# Mutations in a minibinder against an ArsR family regulator

The target is an ArsR family transcriptional regulator from Alphaproteobacteria.

Target sequence: MTEGFRDFTAESRRVFILRLLVEDGGSLNESVIFRGSEHGFSKRTTRDEIRADLDLLRERGCVTEEWFKGKLRVVSITDRGTDAAQGKIFVAGVEQSRWEDR

Starting binder sequence: MDLEEIAERILDKLEKEYGSKSFLMKIHLEVLREMVEEFFEEAEEKGMPPEKALEGLKELLEEFAASSGIPPEIGEEFFEKMAREFIEEYSR

Co-folded model of the target and the binder:
């Protein structure tokens, strides 16, 4: 990802991920996030894209992660991530938009 | 009938019962099926006896629930049905 270049699709996918986490009680493993994104965001979603998204969301403080038995990433949303999911704050790399159904 | 065939039938029933309750429930059940199928593929490669496979499946389901992969009550229902059919099939 080049400096200063925005990938609007990825930004929209990342806020979708945060909203999945809020709807499911705050924690999901990576496989559920991937399949949820594939079905609810885009059939072309790949695991590599989801892994990169989760790395970015963690770097931005929107999620924390835990590796169950060293192999399965479990992702938990933070208060900052919840605010980003709701459009209350701007987070670089995450689309800021109103969550109309809430 | 082998354990994987039993598991697939039970997963089909769970999907019919719970799969339309919400988008996320459908996703949880789809991921559950994938995990179960991968488990039995590995169990076959290792030549795992049926009772060991059932024990391993119980551990997998407990871990999957603990790692936010399925609702705990769904994992419990799945395993209870598996154990019941295992006893009926392998008690003859």

All structures and changes in binding described here are computational predictions, not experimental observations.

## L24W

The binder mutation L24W is expected to reduce affinity. In the starting design, which serves as the parent, Leu24 of helix 2 rests against target Asp24. Tryptophan also reaches target Leu20 and Glu23, so the added contact brings no benefit, possibly because the large ring fits poorly.

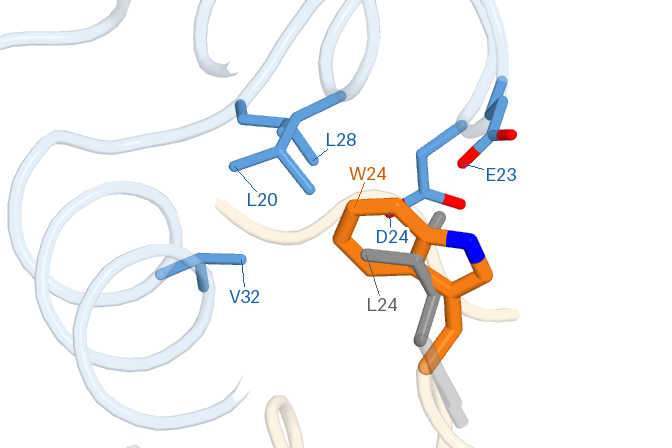
L24W, with the old side chain in gray, the new one in orange and target residues, including Leu20, Glu23 and Asp24, in blue. Here and below, any dashes link polar atoms that lie close in one sampled model; the text follows the consensus of the predictions, so the two can differ.

## L24Q, I27F and F64L

Together, L24Q, I27F and F64L leave predicted affinity essentially unchanged. Gln24 and Phe27 retain their predecessors' partners, while Leu64 in helix 3 meets target Phe68. The binder shifts: its Glu30 gains a salt bridge to target Arg35, but its Phe23 leaves target Gly36 and Gly40, and its His28 loses a hydrogen bond to target Asp24. Gains and losses may cancel, and the parent is retained.

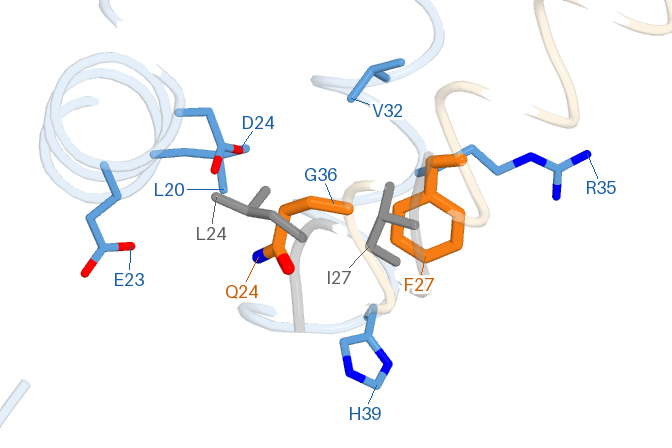
I27F and L24Q near target Asp24, Val32, Arg35, Gly36 and His39.

## S67E

S67E is computed to be unfavorable. Ser67 of binder helix 3 lies against target Phe68, and glutamate extends that contact to target Leu72. Placing a carboxylate beside these nonpolar strand residues may cost more in lost hydration than it returns in packing.

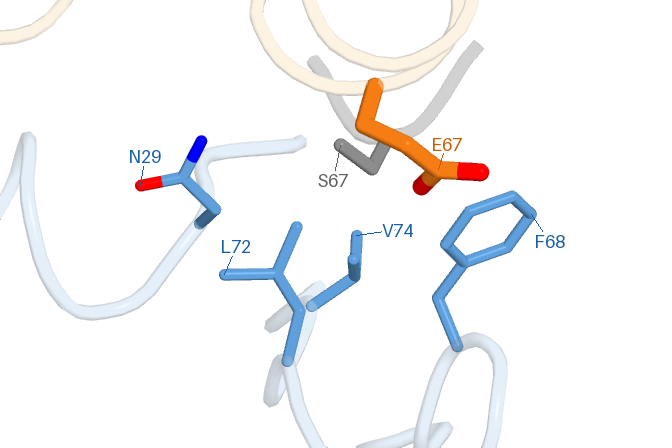
S67E beside target Asn29, Phe68, Leu72 and Val74.

## L24P

With L24P, the modelled interface deteriorates. Proline touches target Asp24 just as leucine does, so the contacts offer no explanation. Its constrained ring and missing amide hydrogen may disturb this part of helix 2.

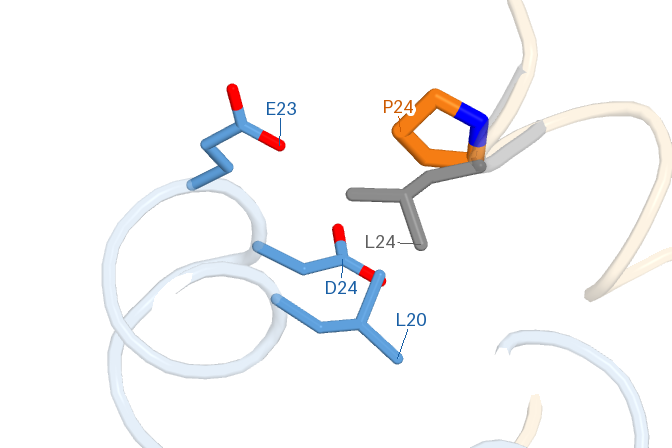
L24P facing target Leu20, Glu23 and Asp24.

## E34Q

E34Q is computed to be neutral and is not kept. The salt bridge from Glu34 in binder helix 2 to target Arg35 becomes a hydrogen bond, suggesting that an uncharged polar partner can suffice. Elsewhere, binder Ser68 gains a hydrogen bond to target Ser27, while binder His28 loses its bond to target Asp24.

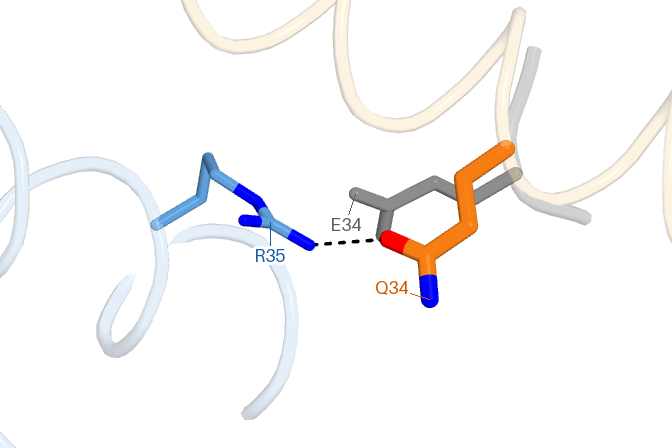
E34Q next to target Arg35.

## L24R

The L24R mutant has lower predicted affinity than the parent. Arginine replaces leucine's packing with a salt bridge to target Asp24 and a hydrogen bond to the backbone of target Glu23. However, binder Phe23, Ile27 and Glu30 lose packing against target Gly36, Val32 and His39, respectively, which may outweigh the new polar bonds.

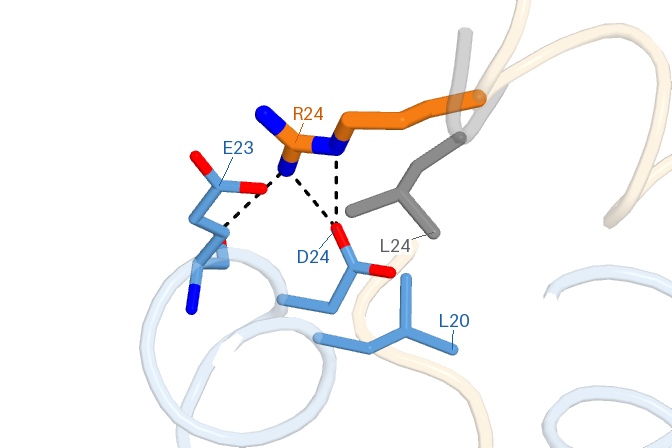
L24R with target Leu20, Glu23 and Asp24.

## L24V, S67D and S68N

Combining L24V, S67D and S68N is expected to reduce affinity sharply. In the parent, these positions touch target Asp24, Phe68 and the Ser27–Leu28 segment, respectively. The mutant cannot be placed reliably on the target. Aspartate may share the drawback of glutamate at position 67, but no single mutation can be blamed.

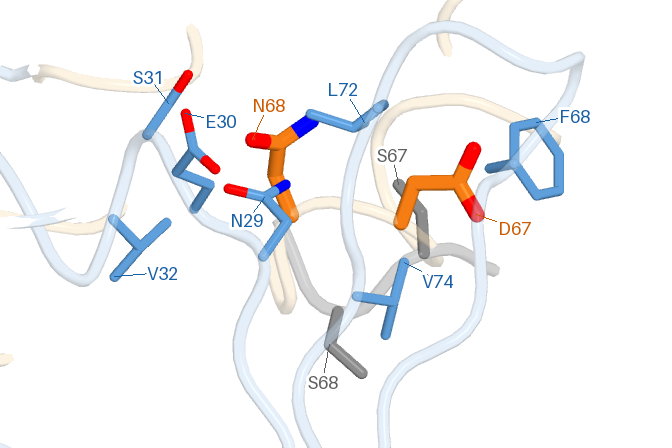
S68N and S67D, overlaid on the parent's pose, near target Asn29, Phe68, Leu72 and Val74.

## S68V

S68V makes little difference to predicted affinity. At this binder loop position, valine preserves serine's contacts with target Ser27 and Leu28, reaches target Val74 and adds a main-chain hydrogen bond with target Asn29. These additions yield no clear advantage, and serine stays.

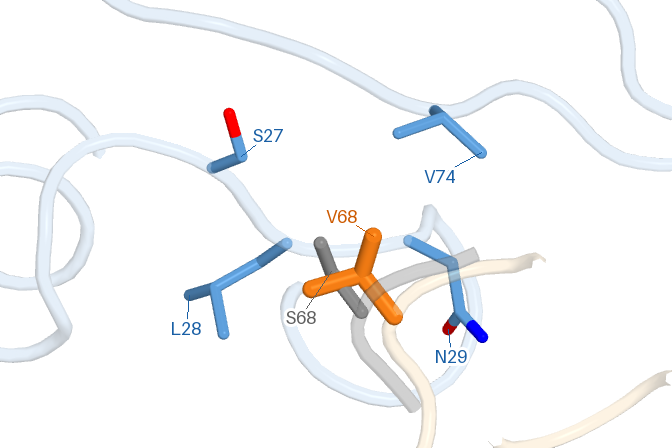
S68V among target Ser27, Leu28, Asn29 and Val74.

## M35Y

M35Y is expected to enhance affinity. Met35 in binder helix 2 has no persistent partner, whereas tyrosine forms a hydrogen bond to target Ser31. The rigid ring probably holds its hydroxyl within reach of a polar group that methionine leaves unused. This mutant becomes the parent.

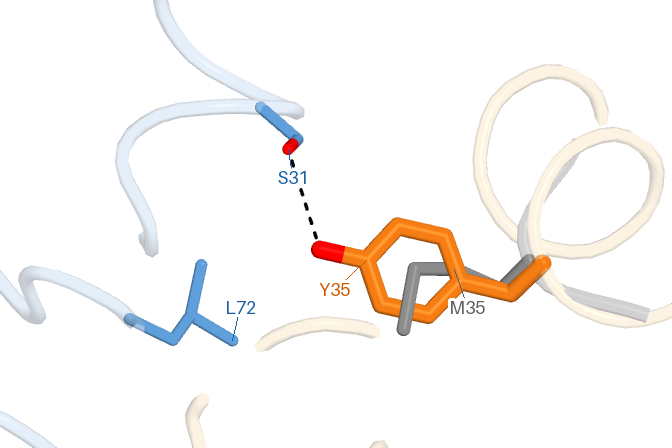
M35Y beside target Ser31 and Leu72.

## S67L

The modelled interface deteriorates with S67L. Like serine in the current parent, leucine contacts target Phe68 and hydrogen-bonds through its backbone to target Asn29. It also reaches target Leu72 and Val74, but binder Glu63 and Ala66 lose packing against target Lys69 and Phe68, respectively. Since glutamate is also unfavorable here, size may matter more than charge.

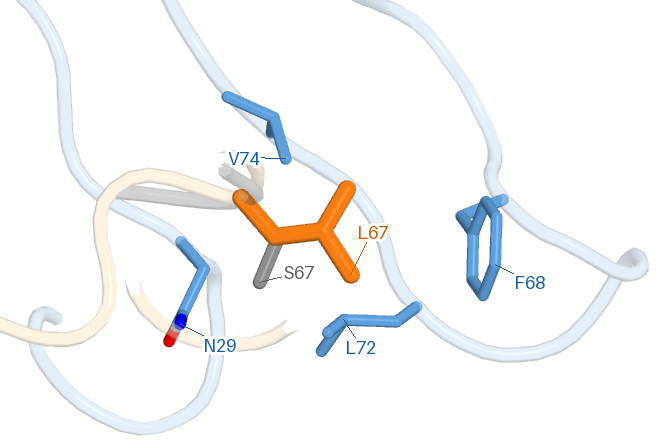
S67L against target Asn29, Phe68, Leu72 and Val74.

## F23Q, K26Y and S68F

The combination of F23Q, K26Y and S68F is computed to be strongly unfavorable. In the parent, the loop residue Phe23 covers target Gly36, His39 and Gly40, Lys26 grazes that histidine, and Ser68 adjoins target Ser27 to Asn29. No dependable binding arrangement emerges for the mutant. Losing the ring at position 23 and crowding position 68 are both plausible causes.

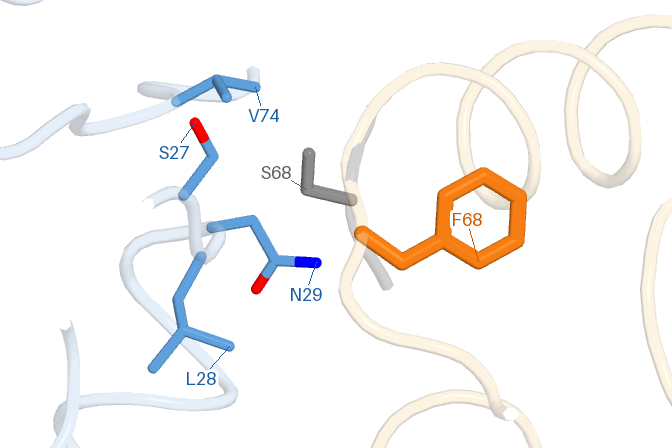
S68F with target Ser27, Leu28, Asn29 and Val74.

## K26R

Predicted affinity holds steady with K26R, which is not carried forward. Both lysine and arginine only brush target His39 from helix 2, consistent with a conservative exchange at the edge of the interface.

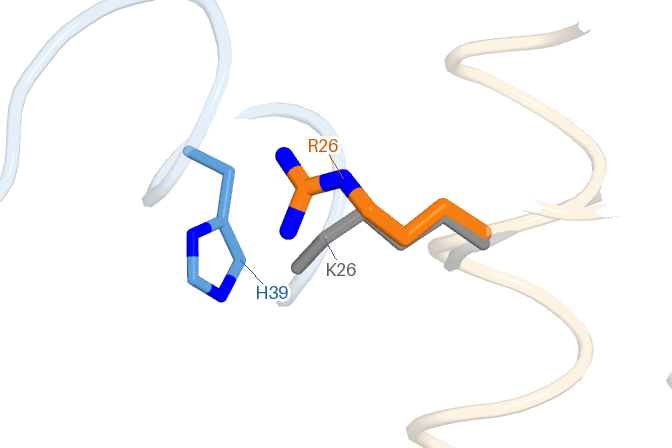
K26R near target His39.

## S68E

S68E is computed to be neither favorable nor unfavorable, and the parent stands. Glutamate keeps the contacts with target Ser27 and Leu28 and the main-chain bond with target Asn29, and additionally touches target Val74. Its resemblance to valine in outcome suggests that the backbone does much of the work here.

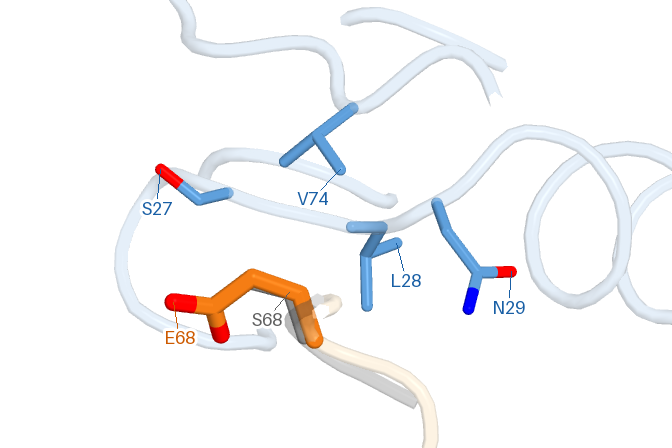
S68E alongside target Ser27, Leu28, Asn29 and Val74.

## I27W, H28I and E63Y

With I27W, H28I and E63Y, the modelled interface deteriorates severely. The mutant has no well-defined position on the target, so its contacts are unknown. Isoleucine cannot reproduce the hydrogen bond from binder His28 to target Asp24, nor tyrosine the salt bridge from binder Glu63 to target Lys69. Tryptophan may also crowd the target helix around Gly36, but these effects cannot be separated.

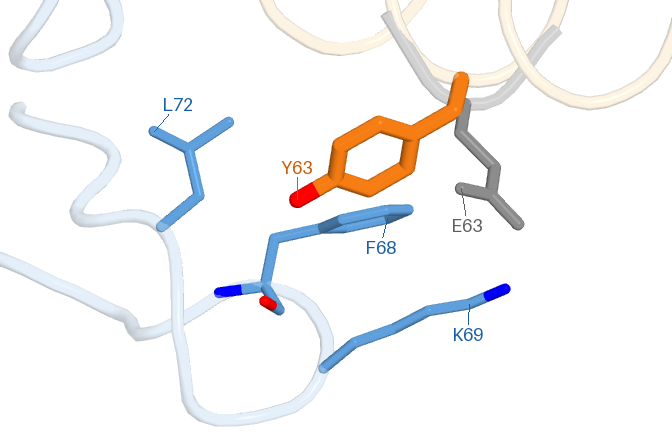
E63Y, overlaid on the parent's pose, near target Phe68, Lys69 and Leu72.

## H28K

H28K is computed to be favorable. Histidine in helix 2 hydrogen-bonds to target Asp24, whereas lysine forms a salt bridge with it and still lies against target Val32. A full positive charge probably suits the aspartate better. Binder Leu24 loses a contact with target Glu23, but a potentially repulsive approach of binder Glu30 to target Glu38 also eases. Lys28 joins Tyr35 in the parent.

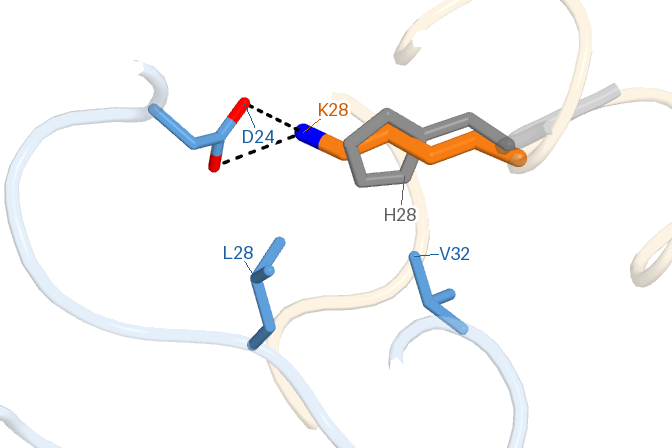
H28K with target Asp24, Leu28 and Val32.

## V31A, E34D and E38A

With V31A, E34D and E38A, all in helix 2, the modelled interface improves. Ala31 keeps valine's contacts with target Ser31 and Val32 but gives up target Arg35. Asp34 retains the salt bridge to that arginine and also engages target Arg47, while binder Phe23 and Ile27 gain contact with target Leu20. Binder position 38 has no lasting partner before or after. Shorter side chains may let the helix settle closer, although no mutation can be credited alone. All three are carried forward.

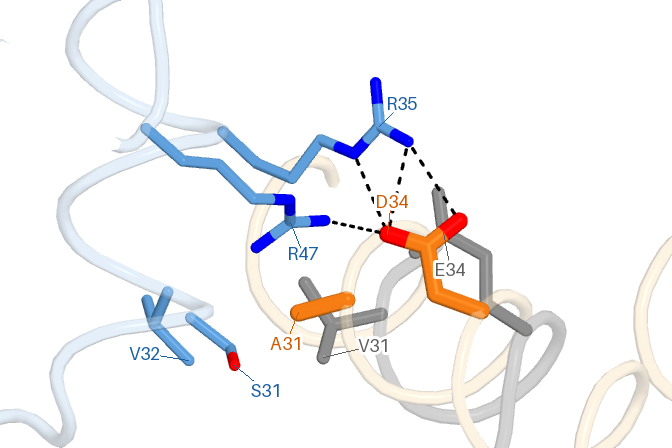
V31A and E34D facing target Ser31, Val32, Arg35 and Arg47.

## K16E, F23L and K46E

The mutant carrying K16E, F23L and K46E is expected to have greatly reduced affinity. Binder positions 16 (helix 1) and 46 (helix 2) make no sustained target contact with either charge. Binder Phe23 spans target Leu20, Gly36, His39 and Gly40, whereas leucine merely skims the histidine. Loss of the ring is the likeliest cause, though the charge reversals could contribute.

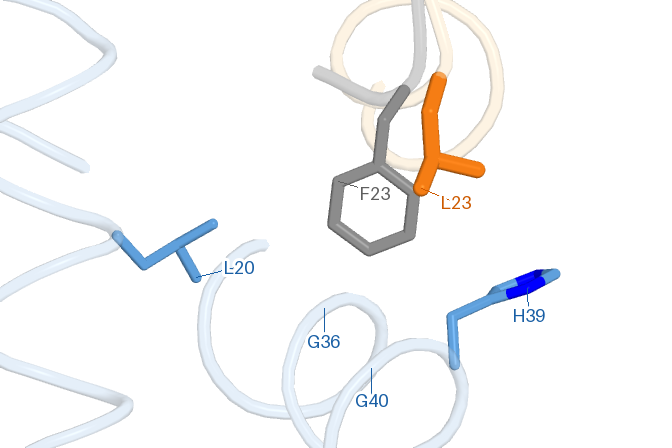
F23L over target Leu20, Gly36, His39 and Gly40.

## K26A, I27T and F64M

K26A, I27T and F64M are jointly computed to be highly unfavorable. Ala26 loses a marginal contact with target His39. Thr27 keeps target Val32 and Arg35 but no longer reaches Leu20, Gly36 or His39. Met64 only grazes target Asn29, against which phenylalanine rests, and binder Ser68 loses its main-chain bond to that residue. Loosening both regions at once may explain the large effect.

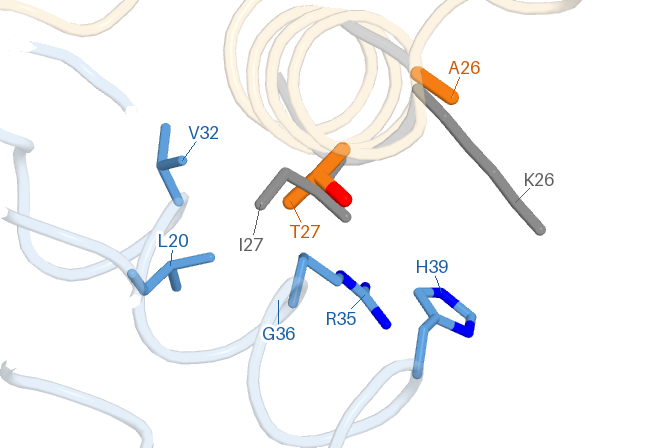
I27T and K26A near target Leu20, Val32, Arg35, Gly36 and His39.

## I27A

I27A leaves predicted affinity about the same and is not adopted. Of isoleucine's target partners, Leu20, Val32, Arg35, Gly36 and His39, alanine keeps only the arginine. Binder Phe23 gains contact with target Phe16, which may compensate. Lost packing at position 27 is therefore unlikely to explain the preceding mutant by itself.

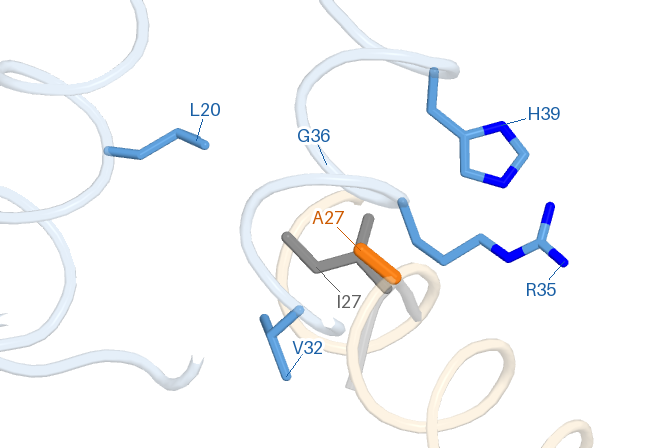
I27A opposite target Leu20, Val32, Arg35, Gly36 and His39.

## The design with H28K, V31A, E34D, M35Y and E38A

The best design carries H28K, V31A, E34D, M35Y and E38A. Its interface is modelled with confidence and is computed to be far more favorable than that of the starting binder.

Final binder sequence: MDLEEIAERILDKLEKEYGSKSFLMKIKLEALRDYVEAFFEEAEEKGMPPEKALEGLKELLEEFAASSGIPPEIGEEFFEKMAREFIEEYSR

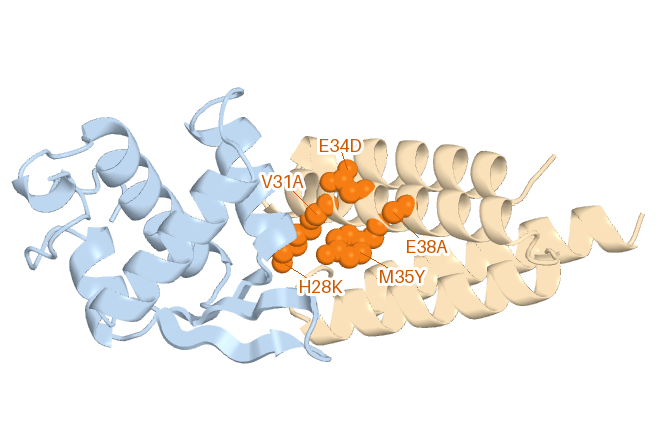
The final complex, with the target in pale blue, the binder in pale orange and side chains that differ from the start as orange spheres.

Against the target's helices, the predictions favor an aromatic anchor and well-matched polar groups. Binder Phe23 covers the surface around target Gly36 and Gly40, and both mutants that replace it fare much worse, although each carries other mutations. Along binder helix 2, the preferred residues are leucine at 24, lysine at 28 for target Asp24 and tyrosine at 35 for target Ser31. Alanines at 31 and 38 are favored as a set with aspartate at 34, which pairs with target Arg35 and Arg47. Binder position 27 tolerates alanine despite isoleucine's broad contacts.

Against the target's strands and loop, the favored design pairs binder Glu63 with target Lys69, keeps a small serine at 67 beside target Phe68, and bonds the backbone of binder position 68 to target Asn29, with serine, valine or glutamate all tolerated there. The predictions argue against tryptophan, proline or arginine at binder position 24 and glutamate or leucine at 67, where reaching more of the target does not raise expected affinity.